# Minibinder variants against an MBG domain-containing protein

The target is an MBG domain-containing protein from Oscillospiraceae.

Target sequence: MSAGETITINATYTPSTAKLDVGLIYSDGSFHYFTVTGGQISKTIEMTEAGTYTLAIRNNASYKVGVSGSVNY

Starting binder sequence: EKYIEAKLVRRLDEDNSPIFMLKLRKSSKKRKINFEVIFQDLTEAEYRELAEAMGAEGFRIEGNNVIFYFKED

The two are predicted to dock like this:
Amino acid sequence: MSAGETITINATYTPSTAKLDVGLIYSDGSFHYFTVTGGQISKTIEMTEAGTYTLAIRNNASYKVGVSGSVNY
Amino acid sequence: EKYIEAKLVRRLDEDNSPIFMLKLRKSSKKRKINFEVIFQDLTEAEYRELAEAMGAEGFRIEGNNVIFYFKED
Repeated sequence: MSAGETITINATYTPSTAKLDVGLIYSDGSFHYFTVTGGQISKTIEMTEAGTYTLAIRNNASYKVGVSGSVNY
Repeated sequence: EKYIEAKLVRRLDEDNSPIFMLKLRKSSKKRKINFEVIFQDLTEAEYRELAEAMGAEGFRIEGNNVIFYFKED
């Protein structure tokens, strides 16, 4: 990815009570994320540095969570 | 011909949160990747059905990791 480009994540999940950490793992291995609840993920992240990025979604709930969506970049 | 990989790290124990990771490989054109993930241990047949629903080319299971392959456009 180049600086100034964006990554847009749109998804829904159930149960809506789950708290998920949604964000990017940067090339240095650090995970930068937003914690979401409410069953919907709608985030646009602008890249401030060039590099390779990995979309990551972490389930912080102790129960089954299903996520469906798309990433655009 | 190259593939985009997505990895689901399943729950190792009650103290570990499962995480889904999708590497974002940049090319000269915009990309949209549809994904569906279920944070629960599934059978191999269920993972096959999930891979088919996402349009993945295939999957494999390596210990606690489930790897899905998507064809690059």

Every structure and outcome here comes from computational prediction, and none is measured.

## Variant 1

What happens when the starting binder has proline in place of Ile19 and histidine in place of Lys30?

Result: The variant ranks far worse, with no reliable placement on the target. Ile19, in the binder's second strand, originally rests against target Ala56 and Arg58, while Lys30 only grazes target Tyr73 from a loop. Proline lacks a backbone NH and fits strands poorly, making it the likelier cause, though the edits are not tested separately.

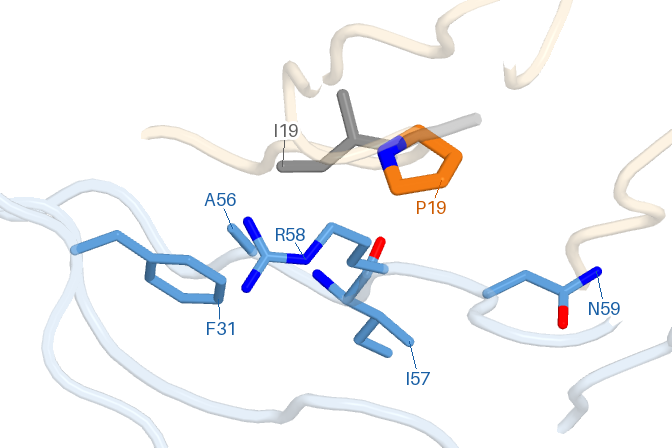
Proline (orange) in place of Ile19 (gray), with target Phe31, Ala56, Ile57, Arg58 and Asn59 (blue). Here and below, any dashes link polar atoms that lie close in one sampled model; some don't hold up in repeat predictions, and the text doesn't count them.

## Variant 2

How does the starting binder fare with glutamine in place of Arg25 and alanine in place of Arg31?

Result: Predicted binding is reduced. Both positions keep their backbone hydrogen bonds to target Tyr73, and Ala31 still lies against that residue, so the contacts do not explain the decline.

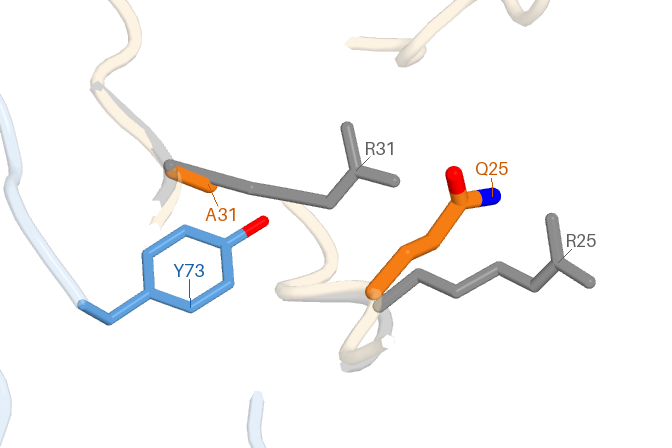
Alanine in place of Arg31 and glutamine in place of Arg25, with target Tyr73.

## Variant 3

What follows from phenylalanine in place of Met21 and glycine in place of Leu22 in the binder's second strand?

Result: The calculation strongly disfavors the pair and finds no dependable complex. Met21 originally contacts target Ile25 and Thr54, and Leu22 meets target Leu55 through both backbone and side chain. Glycine may loosen the strand and leave a hydrophobic gap, or the rigid phenylalanine ring may fit badly.

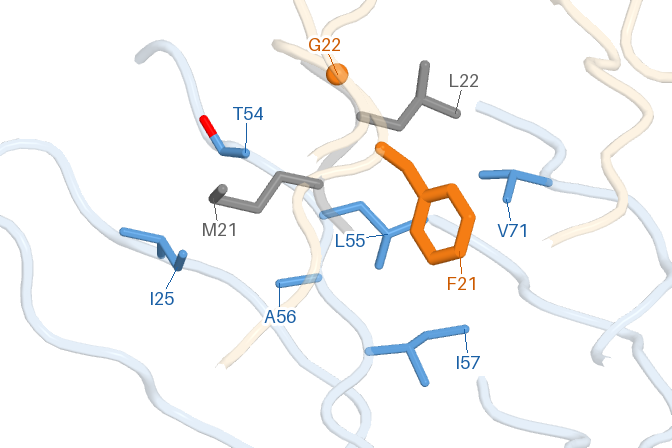
Phenylalanine in place of Met21 and glycine in place of Leu22, with target Ile25, Thr54, Leu55, Ala56, Ile57 and Val71.

## Variant 4

What is the effect of valine in place of the binder's Arg11 and methionine in place of its Ile33?

Result: Predicted binding is essentially unchanged, so the starting design stays. Val11 loses the loop's hydrogen bond to the backbone of target Ala61. Met33, in the third strand, keeps its backbone bond to target Val71 and its contact with Tyr73, and adds packing against Val71. The changes may offset each other, or both may matter little.

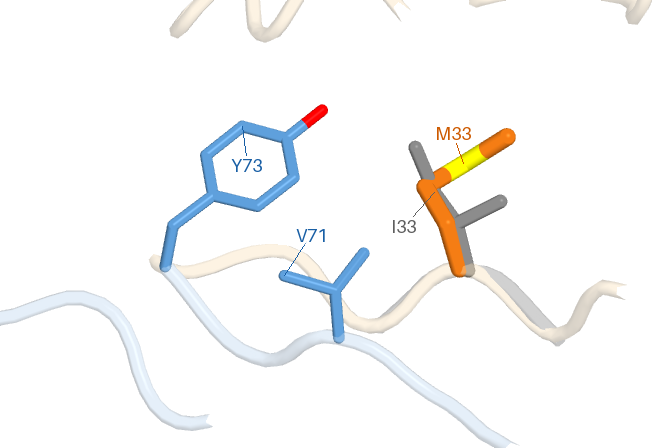
Methionine in place of Ile33, with target Val71 and Tyr73.

## Variant 5

How does the binder respond to glycine in place of Lys23 and tryptophan in place of Phe39?

Result: This variant ranks worse. Position 23 meets the target only lightly either way. Trp39 retains contact with target Asn59, Val65 and Val67 but loses Ile57. Nearby, binder Val37 loses its packing against target Val67, and binder Gln40 its hydrogen bond to target Lys64. The larger ring may disturb the third strand, while glycine could weaken the second.

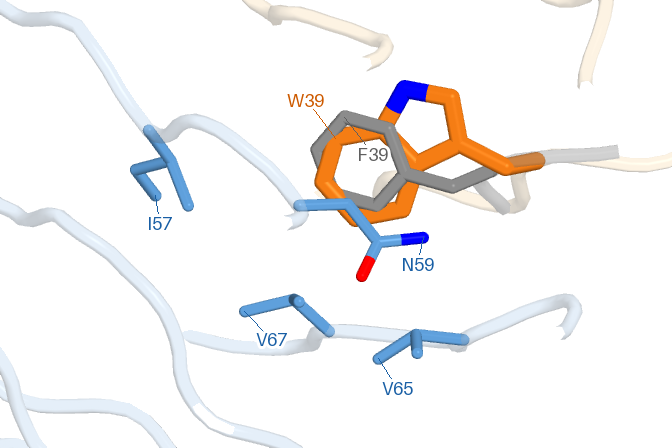
Tryptophan in place of Phe39, with target Ile57, Asn59, Val65 and Val67.

## Variant 6

What comes of leucine in place of the binder's Lys23 and methionine in place of its Asn34?

Result: The ranking is about the same, and neither edit is kept. Before and after, position 23 only skims target Thr52, Tyr53 and Thr54, as position 34 does Gly69 and Ser70. Greater hydrophobicity brings no new packing at these peripheral strand positions.

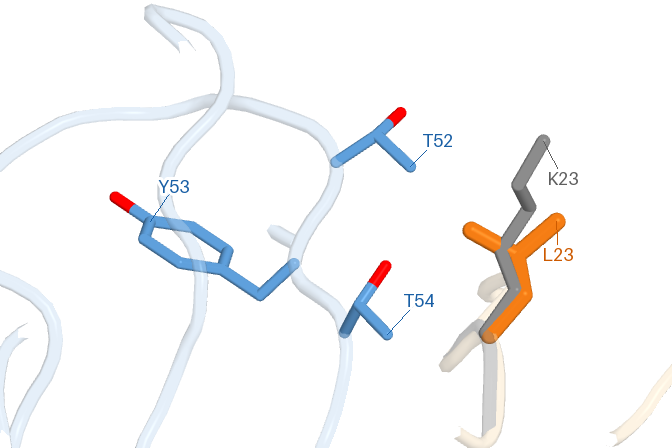
Leucine in place of Lys23, with target Thr52, Tyr53 and Thr54.

## Variant 7

What happens with isoleucine in place of both Lys23 and Val37 in the binder?

Result: Predicted binding is improved, and both edits are carried forward. Ile23 remains peripheral, and Ile37 keeps valine's backbone bond and packing with target Val67.

The shifts occur elsewhere. Binder Lys26 gains a backbone bond with target Gly51 and contact with Tyr53. Binder Leu22 trades target Leu55 for Val71, while binder Leu24 loses packing with target Tyr53 and Val71. Beta-branched isoleucine suits strands and may help seat this edge, but neither edit can be credited alone.

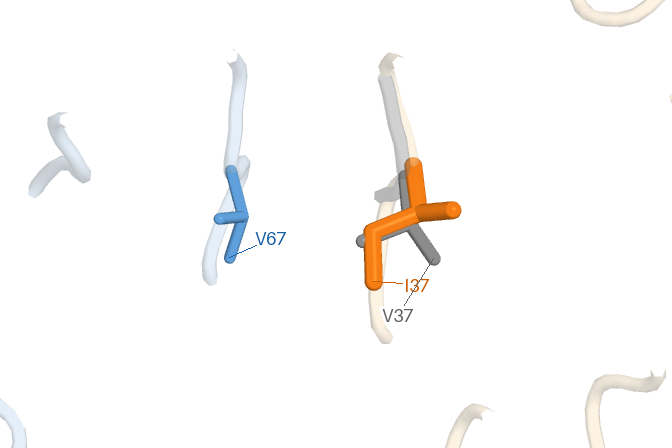
Isoleucine in place of Val37, with target Val67.

## Variant 8

How does the best design so far fare with glutamine in place of Lys26 and tryptophan in place of Lys32?

Result: The pair is computed to be unfavorable. The binder's loop residue Lys26 forms a salt bridge with target Glu5, hydrogen bonds to the backbones of Thr6, Gly51 and Tyr73, and lies against Tyr53. Neutral Gln26 gives these up for target Met1. Since Trp32 preserves the contacts with target Ser70 and Asn72, losing Lys26 is the more plausible cause.

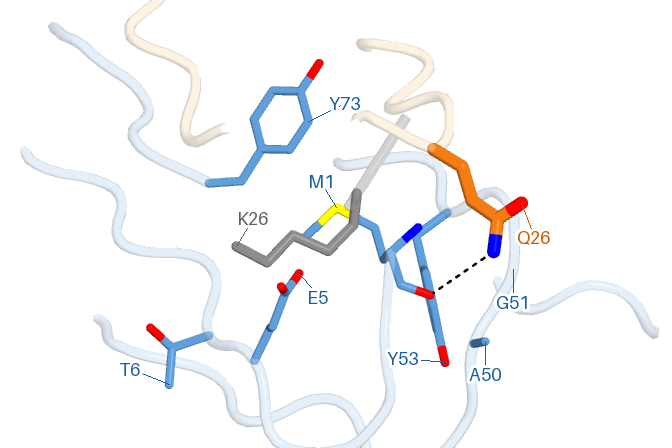
Glutamine in place of Lys26, with target Met1, Glu5, Thr6, Ala50, Gly51, Tyr53 and Tyr73.

## Variant 9

What follows from lysine in place of the binder's Arg25 and isoleucine in place of its Glu36?

Result: The calculation favors this variant, which becomes the best design so far. Position 25 stays positive and only brushes target Gly51, Thr52 and Tyr73. In the third strand, Ile36 settles against target Ser68, which glutamate hardly reaches. That contact and isoleucine's preference for strands may account for the gain.

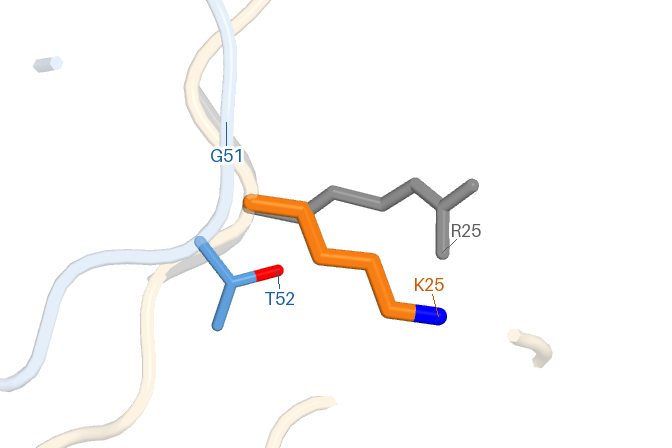
Lysine in place of Arg25, with target Gly51 and Thr52.

## Variant 10

What is the effect of proline in place of the binder's Arg11 and glutamine in place of its Phe35?

Result: The design ranks far worse, and its position on the target becomes uncertain. Phe35 reaches from the third strand across target Ile9, Ile57, Val67, Gly69, Ser70 and Val71, a largely nonpolar patch that should suit glutamine poorly. Arg11's bond to target Ala61 appears dispensable in variant 4, although proline could also distort its loop.

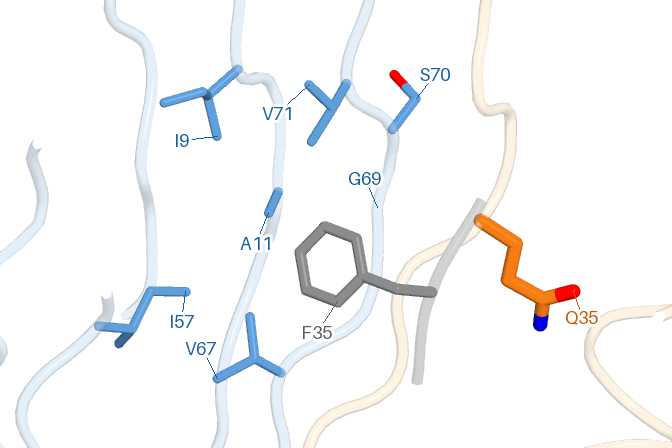
Glutamine in place of Phe35, with target Ile9, Ala11, Ile57, Val67, Gly69, Ser70 and Val71.

## Variant 11

How does the binder respond to glutamate in place of Leu24 and alanine in place of Lys25?

Result: These edits are strongly disfavored, leaving no trustworthy model of the complex. Leu24 sits against target Ile7, Leu55 and Tyr73 and pairs its backbone with Tyr53, whereas Lys25 makes only glancing contact. Placing a negative charge among those hydrophobic side chains is probably the larger cost.

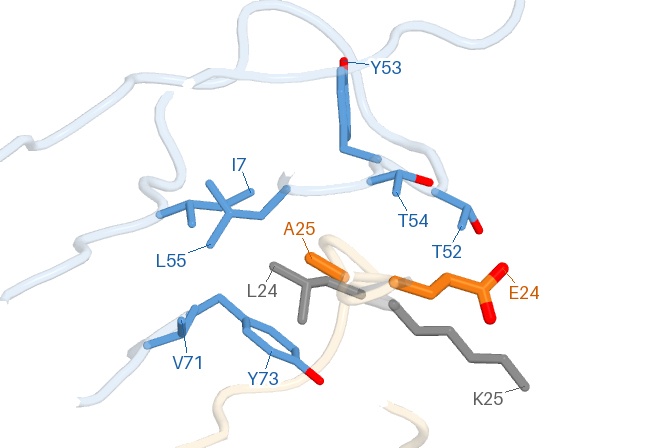
Glutamate in place of Leu24 and alanine in place of Lys25, with target Ile7, Thr52, Tyr53, Thr54, Leu55, Val71 and Tyr73.

## Variant 12

What comes of arginine in place of both Lys25 and Lys29 in the binder?

Result: Predicted binding is about level, and the lysines stay. Both edits conserve charge and leave the faint contacts intact, position 25 with target Gly51, Thr52 and Tyr73, and position 29 with Tyr73. Restoring Arg25 without an evident cost suggests that Ile36 supplies the gain in variant 9.

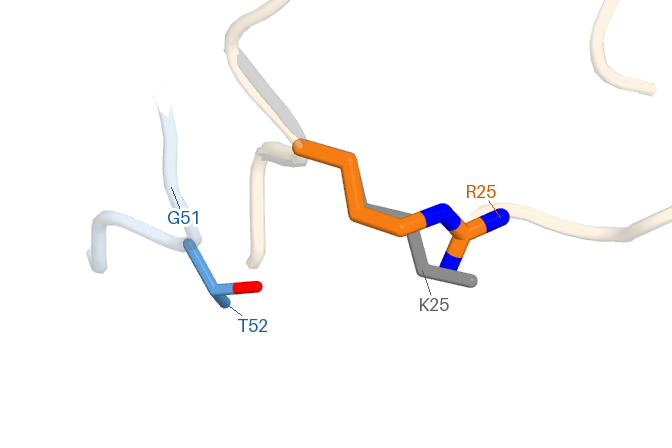
Arginine in place of Lys25, with target Gly51 and Thr52.

## Variant 13

What happens with alanine in place of both Ser27 and Arg31 in the binder?

Result: The variant ranks far worse and cannot be placed with confidence. Ser27, in a loop, scarcely meets target Glu5 and Ala50, while Arg31 lies against target Tyr73 and pairs with its backbone. Ala31 also appears in the disfavored variant 2, hinting that the long side chain matters, but it is never tested alone.

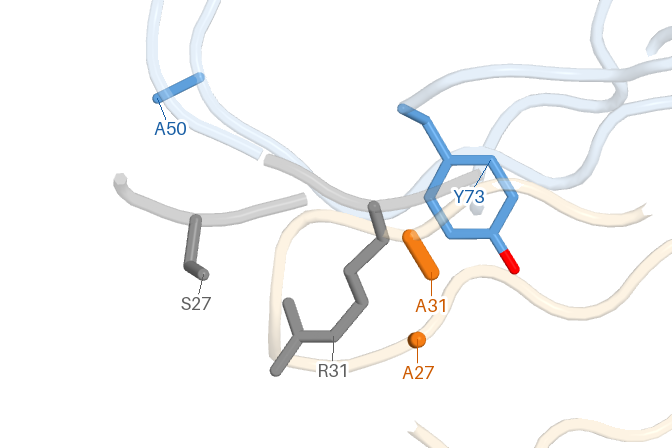
Alanine in place of Arg31 and Ser27, with target Ala50 and Tyr73.

## Variant 14

How does the binder fare with leucine in place of Ile4 and tyrosine in place of Arg11?

Result: Predicted binding is reduced. Position 4, in the first strand, stays marginal to target Tyr73, and Tyr11 loses the bond to target Ala61. Valine loses that bond too without an overall decline, so wider shifts may matter more. Binder Lys26 loses its packing with target Glu5 and backbone bond with Gly51, and binder Leu22 leaves target Val71. Gains at binder Leu24, Phe35 and Gln40 apparently do not compensate.

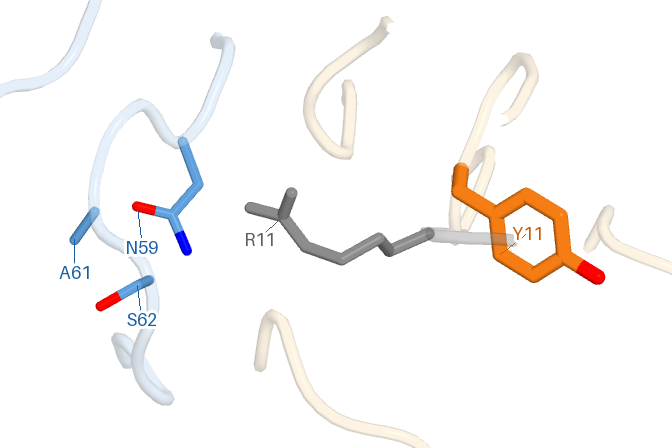
Tyrosine in place of Arg11, with target Asn59, Ala61 and Ser62.

## Variant 15

What follows from isoleucine in place of the binder's Leu24 and glutamate in place of its Gln40?

Result: This pair is computed to be favorable and joins the best design so far. Ile24 keeps target Ile7, Tyr73 and the backbone bond with Tyr53, but loses Leu55. Glu40, in a loop, lies against target Lys64 as glutamine does. Binder Arg11 gains target Ser62, while binder Lys26 and Ile33 shed packing with target tyrosines.

The contacts offer no clear explanation. Isoleucine's strand preference or charge attraction to target Lys64 may help, though no salt bridge is seen there.

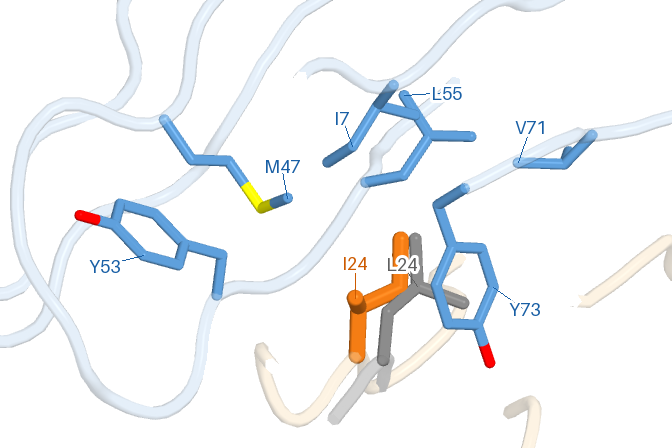
Isoleucine in place of Leu24, with target Ile7, Met47, Tyr53, Leu55, Val71 and Tyr73.

## Variant 16

What is the effect of lysine in place of the binder's Ser17 and tyrosine in place of its Phe68?

Result: The ranking holds roughly steady, so neither edit is adopted. Lys17 keeps the loop's contact with target Arg58 and adds packing and a hydrogen bond with Asn60. Position 68 has no lasting target contact in either form. The new bond may be worth little because water competes for such polar groups.

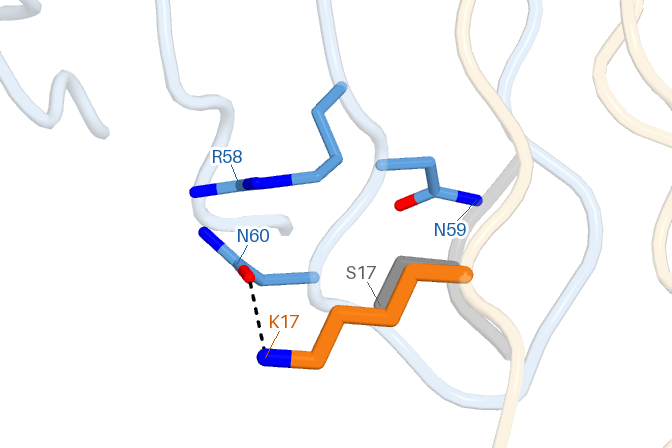
Lysine in place of Ser17, with target Arg58, Asn59 and Asn60.

## Variant 17

How does the binder respond to glycine in place of Phe20 and lysine in place of Ser28?

Result: The calculation strongly disfavors the variant and gives no credible bound arrangement. Phe20 pairs its backbone with target Ile57, while Ser28 sits in a loop without stable target contact. Glycine could make the same backbone bond, but its flexibility and missing side chain may destabilize the second strand.

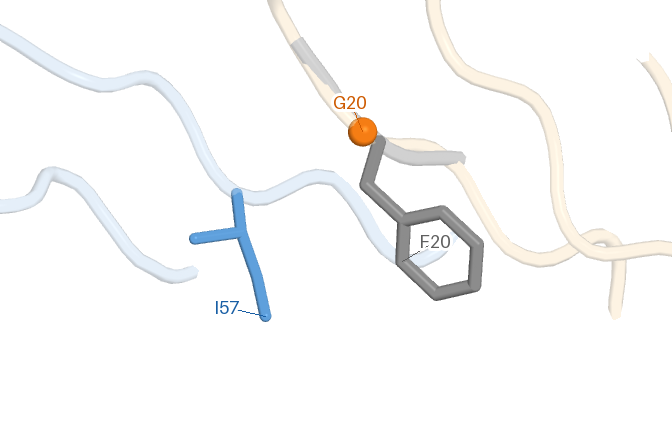
Glycine in place of Phe20, with target Ile57.

## The final design and what the target wants

The best design overall is variant 15, which ranks far better than the start and has a confidently predicted interface. It carries Ile23, Ile24, Lys25, Ile36, Ile37 and Glu40.

Final binder sequence: EKYIEAKLVRRLDEDNSPIFMLIIKKSSKKRKINFIIIFEDLTEAEYRELAEAMGAEGFRIEGNNVIFYFKED

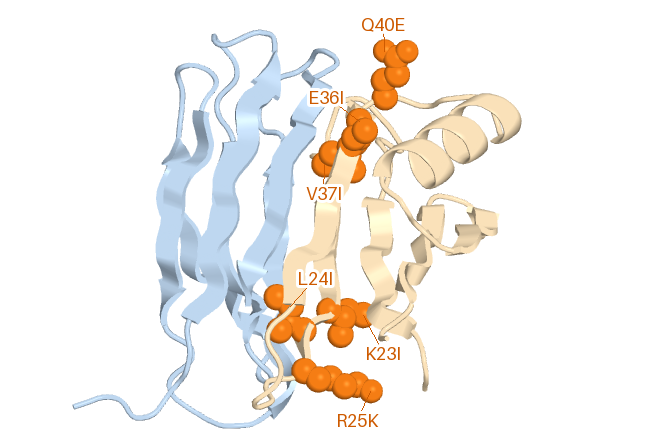
The final complex, with the target pale blue, the binder pale orange and side chains that differ from the start as orange spheres.

The predictions favor a binder that pairs with two target strands. Binder positions 20, 22 and 24 bond to the backbones of target Ile57, Leu55 and Tyr53, while positions 31, 33, 35, 37 and 39 bond to target Tyr73, Val71, Gly69, Val67 and Val65.

Along these strands, the favored designs have aliphatic side chains at binder positions 19, 21, 22, 24, 33 and 37, phenylalanine at 20, 35 and 39, and isoleucine at 23 and 36. Around the edges they keep Lys26 near target Glu5 and Arg31 against target Tyr73, with Glu40 beside target Lys64.

The calculations argue against glycine or proline in the pairing strands, charged or polar residues at binder positions 24 and 35, tryptophan at 39, and alanine at 31. Because every variant combines two edits, these preferences for individual positions remain inferences.